The target is a GGDEF domain-containing protein from Photobacterium, possibly represented here by a single domain.

Target sequence: MTSVAIGYYLMKKIAVITSPIDTFIKESTFIVPMQSESKNDNININHHFNNIINTTKDGVYCSRTNLLNRKYFIQHANIIIQKRHNDFALLFIDLDNLKTINDTLGHHYGDDVIKMFAQHVTSFFNQPSDLMGRFGGDEFIVLTDNFSNEIDLIAKLQSLNTELSGSVSNGNIIIPFSASIGVALTDNNTRDIEQLIINADKAVYDSKKNGKNCYSFYVNH

Starting minibinder sequence: MTEKEMKKRIVGQEIYLLSLKLDFSDEQFKQVKALAKKKGIKTLKKVLKELQKLYEEYKKIPDKEEAKKIYRKKGKKIFDKYLKLPDEDD

Co-folded model of the target and the binder:
């Protein structure tokens, strides 16, 4: 009963957020590519907004979560880590048991969990410098500098694991879900987003080996 | 997260990304963070509009080394102006 009520509540909240975000994105200028200085830099701001609108639905964002897709996450993340000098953490967040939820309860329940993950990740990483994307069915990714030190980051990861754990039910069957998180930090040798993603993904594997519903840091050798 | 909070977050990200394109300093990124936390969406949209005008000038300048110094100062004045306003949610 409680899990079913939570599932319906989350679905309503996600729908409300999704619709207003689509409208608001059409009024925004943030878009990839920010290159663009491409040589014809005389583009006025209204023209940039129109280009964003034309690409925002399916070309930039995941339609279910309104998080950046892989392509545009990587483009934005590269600009951030190349122009900023402070340390960043890349979090690769893998949703545990999504296949079981889909196979047992149906894709509507799986979609509700995906939307709940997106909402919680967005609420958790709410600074202007926090960049969030969805790379695939059960894969979320975050680039953040919103931590004072490793102890603070660990506390945030523990809270994030708690926030992303729970269960869904159709009234008869209850299936748990959680997140396996891999973390890669920038350093002098690793300010390449593709390499950070590879490293964080290796750390996800460690989290899954450690029993899921946890986090692991990538350790250089 | 409410619709108003999500719109505010998006405008804050736009300010951050535009500050990157303006080559702003780490101190100014601290100001962006403070603005996003303390100010409502109407104020943040005003900040964004001023930064957009600043960027239209900045992007035309070939020698970015001197432009950085000038435009960081102009950006600081914009951020200082809006940070001094009373904290309010619009």
């Amino acid at each position: 009963m409680t899990s079913v009520a939570i599932g319906y509540y989350l679905m309503k909240k996600i729908a409300v957020i999704t619709s207003p975000i689509d409208t608001f994105i059409k009024e925004s200028t943030f878009i990839v590519p920010m290159q663009s200085e491409s040589k014809n830099d005389n583009i006025n701001i209204n023209h940039h907004f129109n280009n964003i609108i034309n690409t925002t639905k399916d070309g930039v964002y995941c339609s279910r979560t309104n998080l950046l897709n892989r392509k545009y996450f990587i483009q934005h993340a590269n600009i951030i880590i190349q122009k900023r000098h402070n340390d960043f953490a890349l979090l690769f967040i893998d949703l545990d048991n999504l296949k079981t939820i889909n196979d047992t309860l149906g894709h509507h329940y799986g979609d509700d969990v995906i939307k709940m993950f997106a909402q919680h990740v967005t609420s958790f990483f709410n600074q202007p410098s926090d960049l969030m994307g969805r790379f695939g069915g059960d894969e979320f990714i975050v680039l953040t500098d919103n931590f004072s030190n490793e102890i603070d980051l660990i506390a945030k990861l523990q809270s994030l694991n708690t926030e992303l754990s729970g269960s869904v039910s159709n009234g008869n069957i209850i299936i748990p879900f959680s997140a396996s998180i891999g973390v890669a930090l920038t350093d002098n040798n690793t300010r390449d987003i593709e390499q950070l993603i590879i490293n964080a993904d290796k750390a996800v594997y460690d989290s899954k080996k450690n029993g899921k519903n946890c986090y692991s840091f990538y350790v250089n050798h | 997260m409410t619709e108003k909070e999500m719109k505010k977050r998006i405008v804050g990200q736009e300010i951050y990304l535009l500050s990157l394109k303006l080559d702003f300093s780490d101190e100014q990124f601290k100001q962006v963070k403070a603005l996003a936390k303390k100010k409502g969406i109407k104020t943040l949209k005003k900040v964004l509009k001023e930064l957009q005008k600043l960027y239209e000038e900045y992007k035309k300048i070939p020698d970015k080394e001197e432009a950085k110094k000038i435009y960081r100062k102009k950006g600081k004045k914009i951020f200082d102006k809006y940070l001094k306003l009373p904290d309010e949610d619009d």

All structures and binding outcomes described here were predicted by computer, and none was measured in an experiment.

## Round 1: M1 and E3

The binder replacements M1→Q/E3→V gave a design predicted to bind far more weakly than the start. M1, in the N-terminal loop, had rested against target T122 and S123, and E3, in helix 1, against target P20. The variant could not be placed reliably, so it had no contacts to compare, and neither replacement could be singled out. The starting sequence remained the working design.

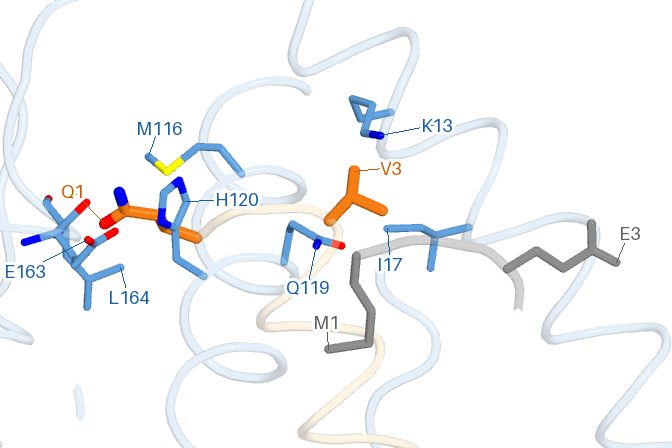
M1→Q/E3→V laid onto the earlier pose near target K13, I17, M116 and Q119, with old side chains gray, new ones orange and target residues blue. These views use one predicted model apiece and draw its polar contacts as dashes; the text counts only contacts that most of the models share.

## Round 2: L20 and F29

With L20→D/F29→G, the modelled interface deteriorated severely, and the pair was discarded. L20 in helix 1 had lain against target I80, K83 and R84, while F29 in helix 2 also covered target R84. No dependable pose emerged. Aspartate puts a charge in place of a nonpolar surface, and glycine removes a side chain and tends to destabilize helices, so either could have been responsible.

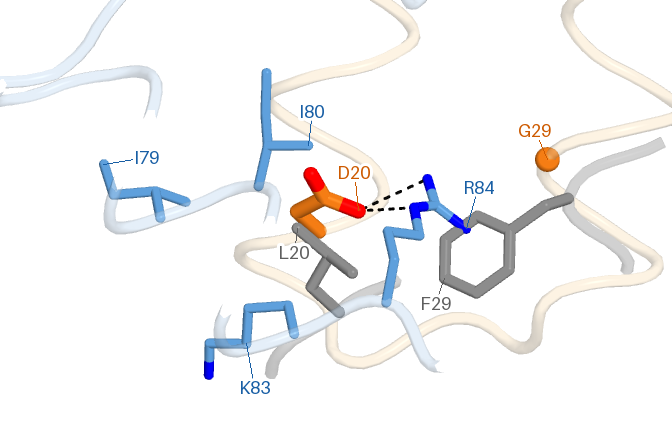
L20→D/F29→G beside target I79, I80, K83 and R84.

## Round 3: M1

On its own, M1→Y was predicted to weaken binding greatly, and it was dropped. Methionine's packing on target T122 and S123 gave way to an uncertain pose. Both a polar and an aromatic substitute had now appeared in poor designs, suggesting that a flexible, nonpolar chain suited this spot, although only tyrosine was tried alone.

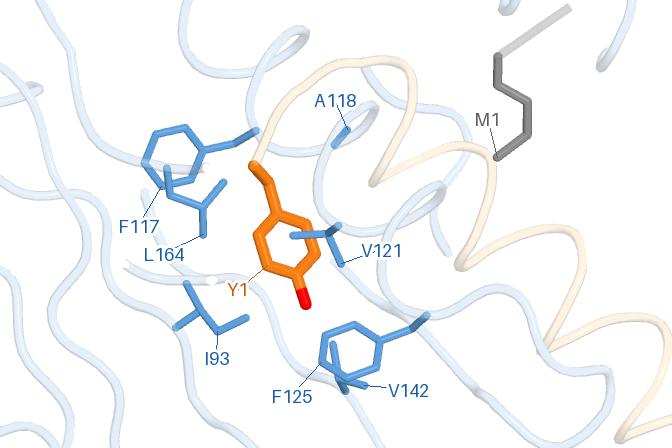
M1→Y overlaid on the earlier pose, with target F117, A118, V121 and F125 among the residues drawn.

## Round 4: E14 and L20

E14→Q/L20→A, both in helix 1, was predicted to bind more tightly and became the working design. E14 had hydrogen-bonded to target S28 and the backbone of target T29 and F30, whereas Q14 only grazed target F30, I31 and H76. Alanine at position 20 kept just the contact with target K83, and binder L17 gained packing on target I79.

The thinner contacts at the replaced positions did not explain the gain. Removing a partly buried charge or letting the helix settle closer might have helped, but the two effects were not separated.

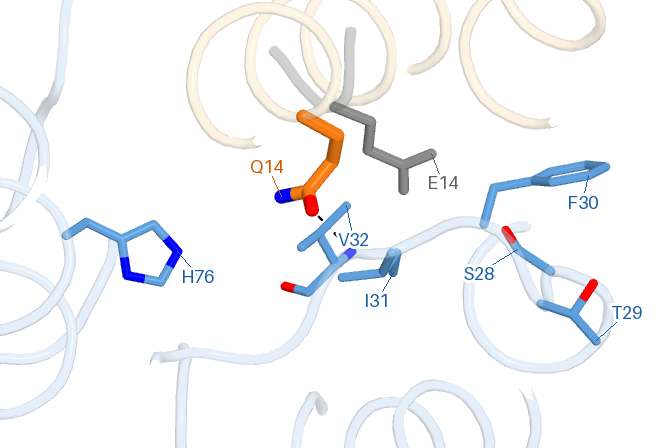
E14→Q near target S28, T29, F30, I31, V32 and H76.

## Round 5: F29

F29→V left predicted binding about the same and was not kept. Valine scarcely reached target R84, on which the ring had rested, and binder Y16 lost its hydrogen bond to that arginine. In exchange, the backbone of binder F24 bonded to it, while binder I10 and Q52 picked up packing on target I25 and F30, respectively. These changes may have offset one another.

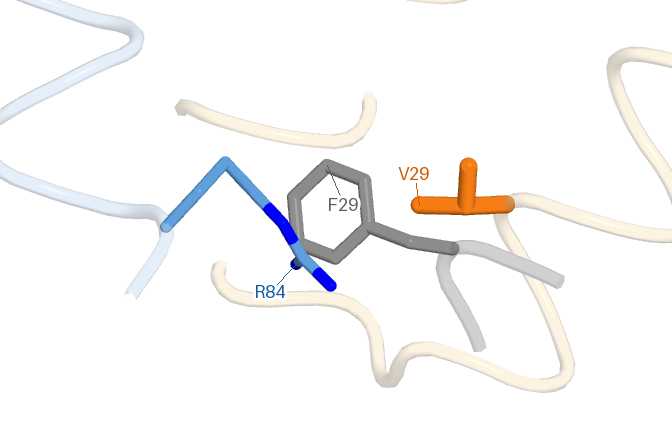
F29→V next to target R84.

## Round 6: D26 and E56

The modelled interface deteriorated with D26→E/E56→A, so the working design stood. At position 26 in helix 2, glutamate formed a salt bridge with target R84 just as aspartate had. Position 56 in helix 3 had no consistent target contact before or after. The contacts therefore offered no explanation, though a longer acidic side chain can pay more in lost flexibility to make the same bridge.

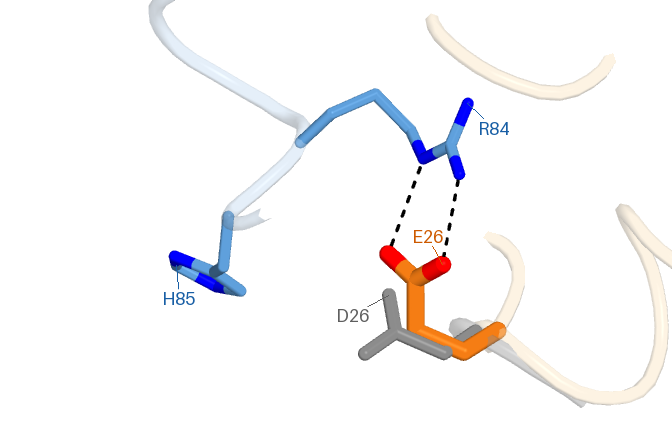
D26→E with target R84 and H85.

## Round 7: K7 and D26

K7→E/D26→E was also predicted to bind more weakly and was set aside. K7 in helix 1 had packed against target I21 and F24, but E7 only brushed target T29 and V32 in a shifted pose. E26 retained the bridge to target R84, while binder K33 lost its bridge to target D145.

Lysine's long hydrocarbon stem probably suited the nonpolar patch better than glutamate did. However, D26→E appeared in both this round and the previous one, so it too remained suspect.

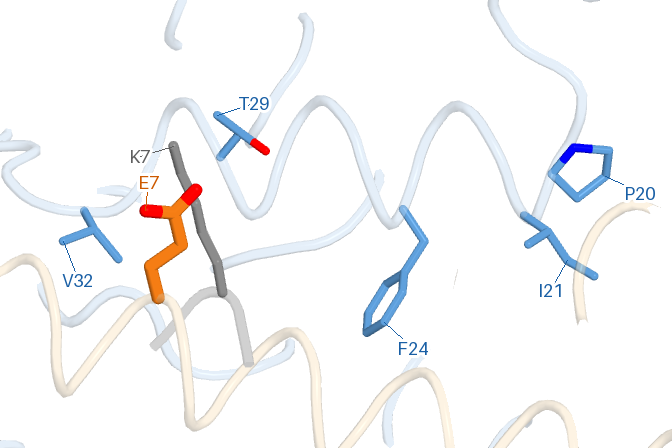
K7→E among target P20, I21, F24, T29 and V32.

## Round 8: M6 and Q13

M6→F/Q13→N improved the modelled interface, and both helix 1 replacements were carried forward. M6 had touched target I21; as the pose shifted, F6 reached target Y61 and N66 as well. Q13 had packed on target P128 and hydrogen-bonded to the backbone of target D130, whereas N13 bonded to the backbone of both.

An aromatic ring offers a broad surface for packing, and a shorter amide can hold a loop's backbone with less freedom to move. Both were plausible contributions, but neither was tested alone.

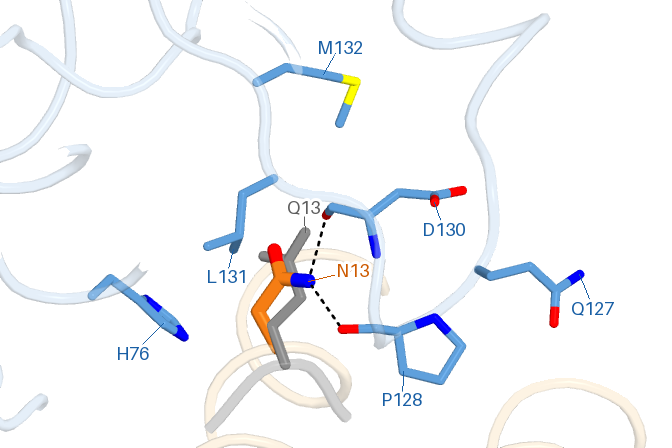
Q13→N beside target H76, Q127, P128, D130, L131 and M132.

## Round 9: K21

Tighter binding was predicted for K21→L, which joined the working design. Lysine at this helix 1 position had packed on target I79, and leucine contacted both I79 and F30 of the target. Elsewhere, binder K7 gained packing on target I21. Binder Q14 exchanged its packing on target F30 for a hydrogen bond to that residue's backbone and a contact with target T29.

This single replacement could take the credit. Leucine probably fitted between the two hydrophobic target side chains better than a residue with a charged tip.

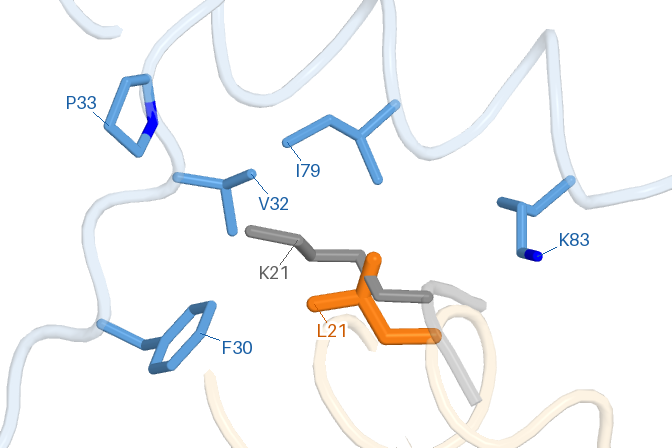
K21→L with target F30, V32, P33, I79 and K83.

## Round 10: V11 and L17

After V11→H/L17→Y, predicted binding was much weaker, and neither was retained. Both sites lay in helix 1, V11 against target F24 and L17 among target F30, H76, I79 and I80. The variant had no trustworthy pose. Larger, more polar rings may have crowded these mostly nonpolar sites, though the damage could not be assigned to either one.

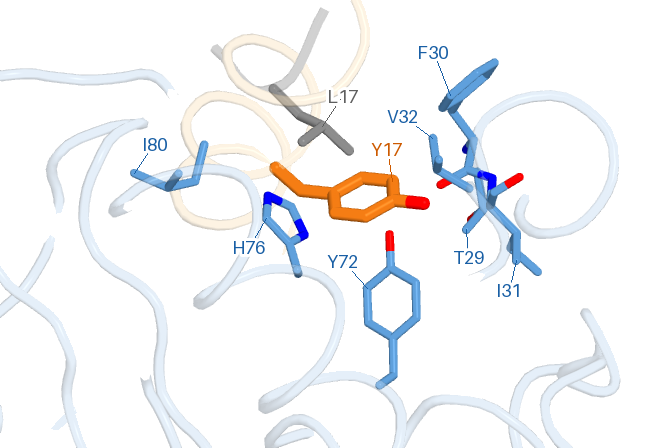
L17→Y superimposed on the earlier pose near target F30, Y72, H76 and I80.

## Round 11: E3 and L48

E3→W/L48→F made the modelled interface deteriorate sharply and was rejected. E3 had only skimmed target I21, and L48 in helix 3 had rested on target S28. Again, the binder could not be positioned with confidence. Added bulk was one possible cause, but the smaller valine at position 3 had also accompanied a large loss, so size alone was an uncertain explanation.

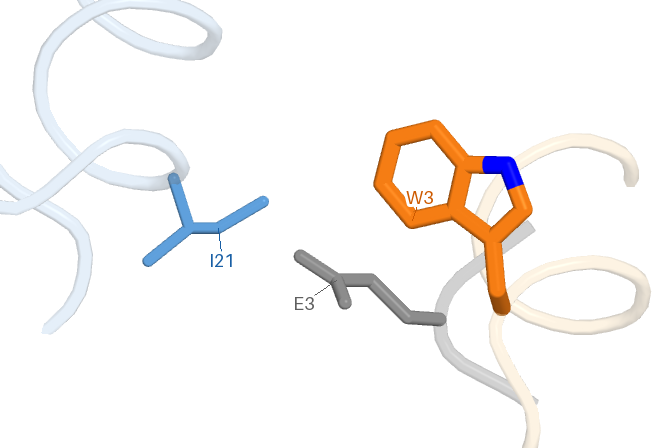
E3→W laid onto the earlier pose beside target I21.

## Round 12: A20

Predicted binding was essentially unchanged by A20→S, and alanine stayed. It had made only glancing contact with target I80 and K83, while serine packed against target R84. Together with rounds 2 and 4, this suggested that a small, uncharged residue was sufficient here and that a hydroxyl added little.

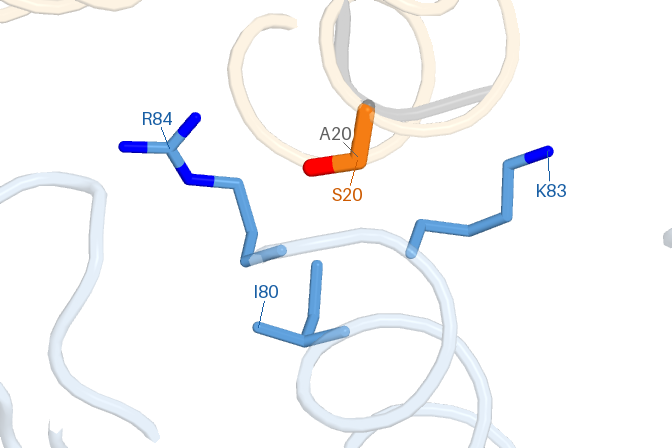
A20→S near target I80, K83 and R84.

## Round 13: L17

The L17→M variant was predicted to bind more weakly and was not adopted. Methionine kept leucine's contacts with target H76 and I79 but lost those with target F30 and I80. The pose moved, taking binder F6 away from target K57 and Y61, and binder K7 away from target I21.

Hydrophobic character alone was evidently not enough. Leucine's compact, branched shape seemed to fit this site and steady the helix, which was also consistent with the poor result of the tyrosine-containing pair.

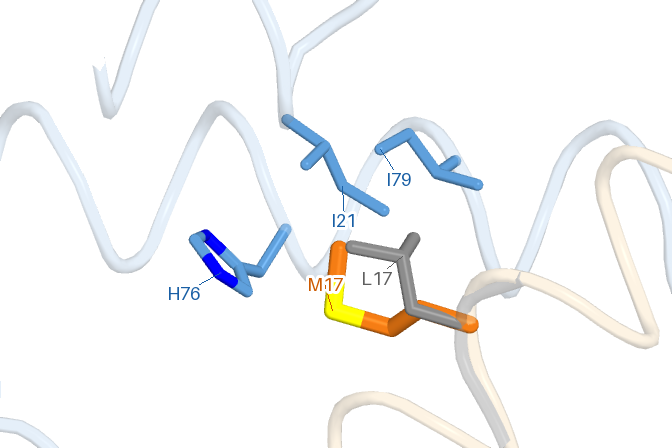
L17→M with target I21, H76 and I79, the old binder laid onto the new pose.

## Round 14: D23 and A36

D23→A/A36→Q brought a large deterioration in the modelled interface, leaving the working design unchanged. D23, in the loop after helix 1, had formed a salt bridge with target K83, whereas alanine merely grazed target R84. Q36 in helix 2 still packed on target P128, as alanine had.

In the shifted pose, binder I10 and I41 lost target F24, and binder L17 lost target F30. Either the missing bridge or extra bulk against the proline might have displaced the binder.

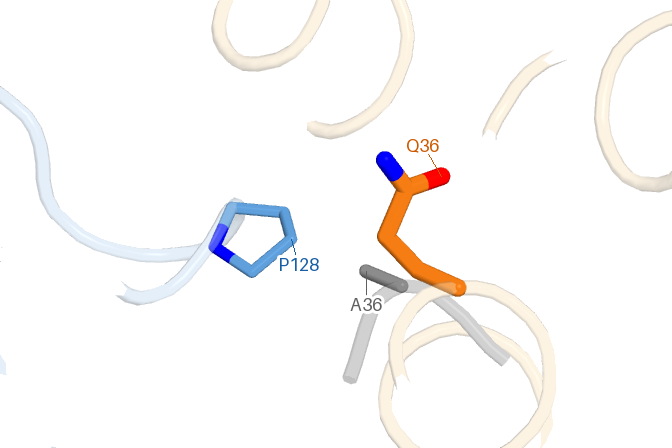
A36→Q against target P128, with the old binder overlaid on the new pose.

## Round 15: N13 and Y16

Weaker binding was predicted for N13→Y/Y16→H, and the pair was left behind. Y13 kept the contact with target L131 and the bond to the backbone of target D130, and it added packing on target H76, but it lost the bond to target P128. H16 preserved tyrosine's packing on target I80, P128 and S129. It still hydrogen-bonded to target R84, though it no longer packed against it.

The pose also changed. Binder K7 and I10 left target F24, K7 left target I21, and binder I10 and V11 moved onto target V32, with I10 also reaching target I31. The new contacts apparently did not make up for those lost.

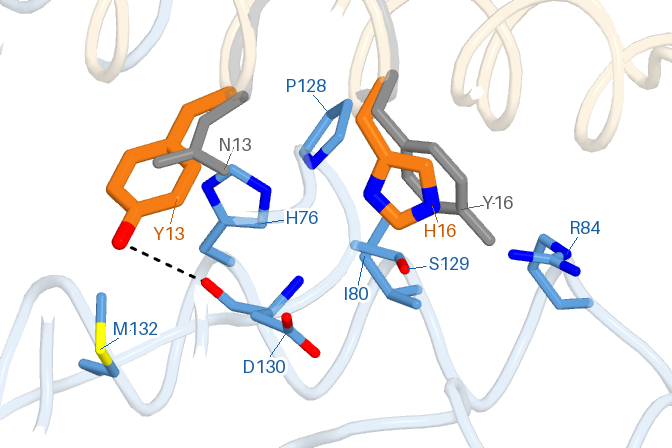
N13→Y/Y16→H among target H76, I80, R84, P128, S129, D130 and M132.

## Round 16: F29

F29→L made no appreciable difference to predicted binding, so phenylalanine remained. Leucine packed on target R84 as the ring had. Since valine was also tolerated, this position appeared to accept nonpolar side chains of various shapes.

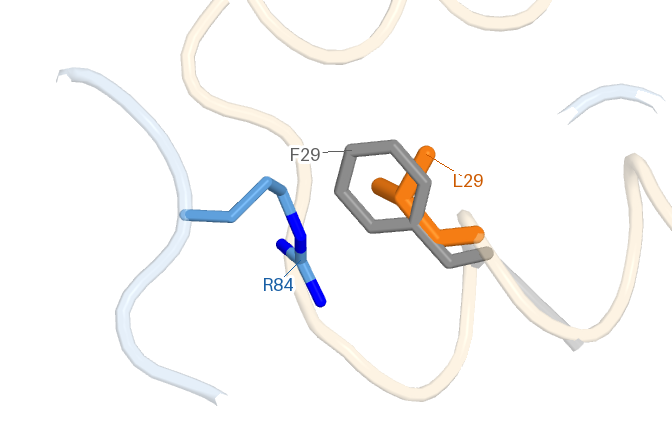
F29→L beside target R84.

## The resulting design

The best design overall came from round 9 and carried M6→F/Q13→N/E14→Q/L20→A/K21→L. It had a confidently modelled interface and was predicted to bind far more tightly than the start.

Final sequence: MTEKEFKKRIVGNQIYLLSALLDFSDEQFKQVKALAKKKGIKTLKKVLKELQKLYEEYKKIPDKEEAKKIYRKKGKKIFDKYLKLPDEDD

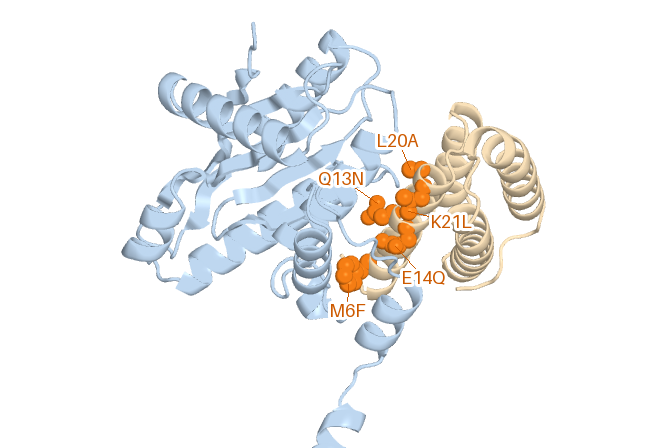
The final complex, with the target pale blue, the binder pale orange and side chains that differ from the start as orange spheres.

## What the target favors

The predictions favor a binder whose first helix covers two largely hydrophobic patches. At target F30, I79 and I80, they favor leucines at binder positions 17 and 21, the two choices best supported by single replacements. At target I21, F24 and Y61, the favored design uses F6, the stem of K7, I10 and V11. Nearby, binder M1 against target T122 is best preserved.

Polar contacts complete the modelled interface. The neutral amides of binder N13 and Q14 bond to the target's backbone at P128 and D130, and at F30, respectively, although each arrived with another replacement. Binder Y16 both packs on and bonds to target R84, while binder D23 and D26 pair with target K83 and R84. Binder position 20 can be small and uncharged, and position 29 accepts phenylalanine, leucine or valine.

The predictions argue against tyrosine at binder position 1 and against methionine at 17 or lysine at 21. Paired replacements suggest further caution about polar rings at 11 and 17, an acid at 7 or 20, glycine at 29, and removing or lengthening the aspartates at 23 and 26. Above all, they favor keeping the first helix seated on both hydrophobic patches.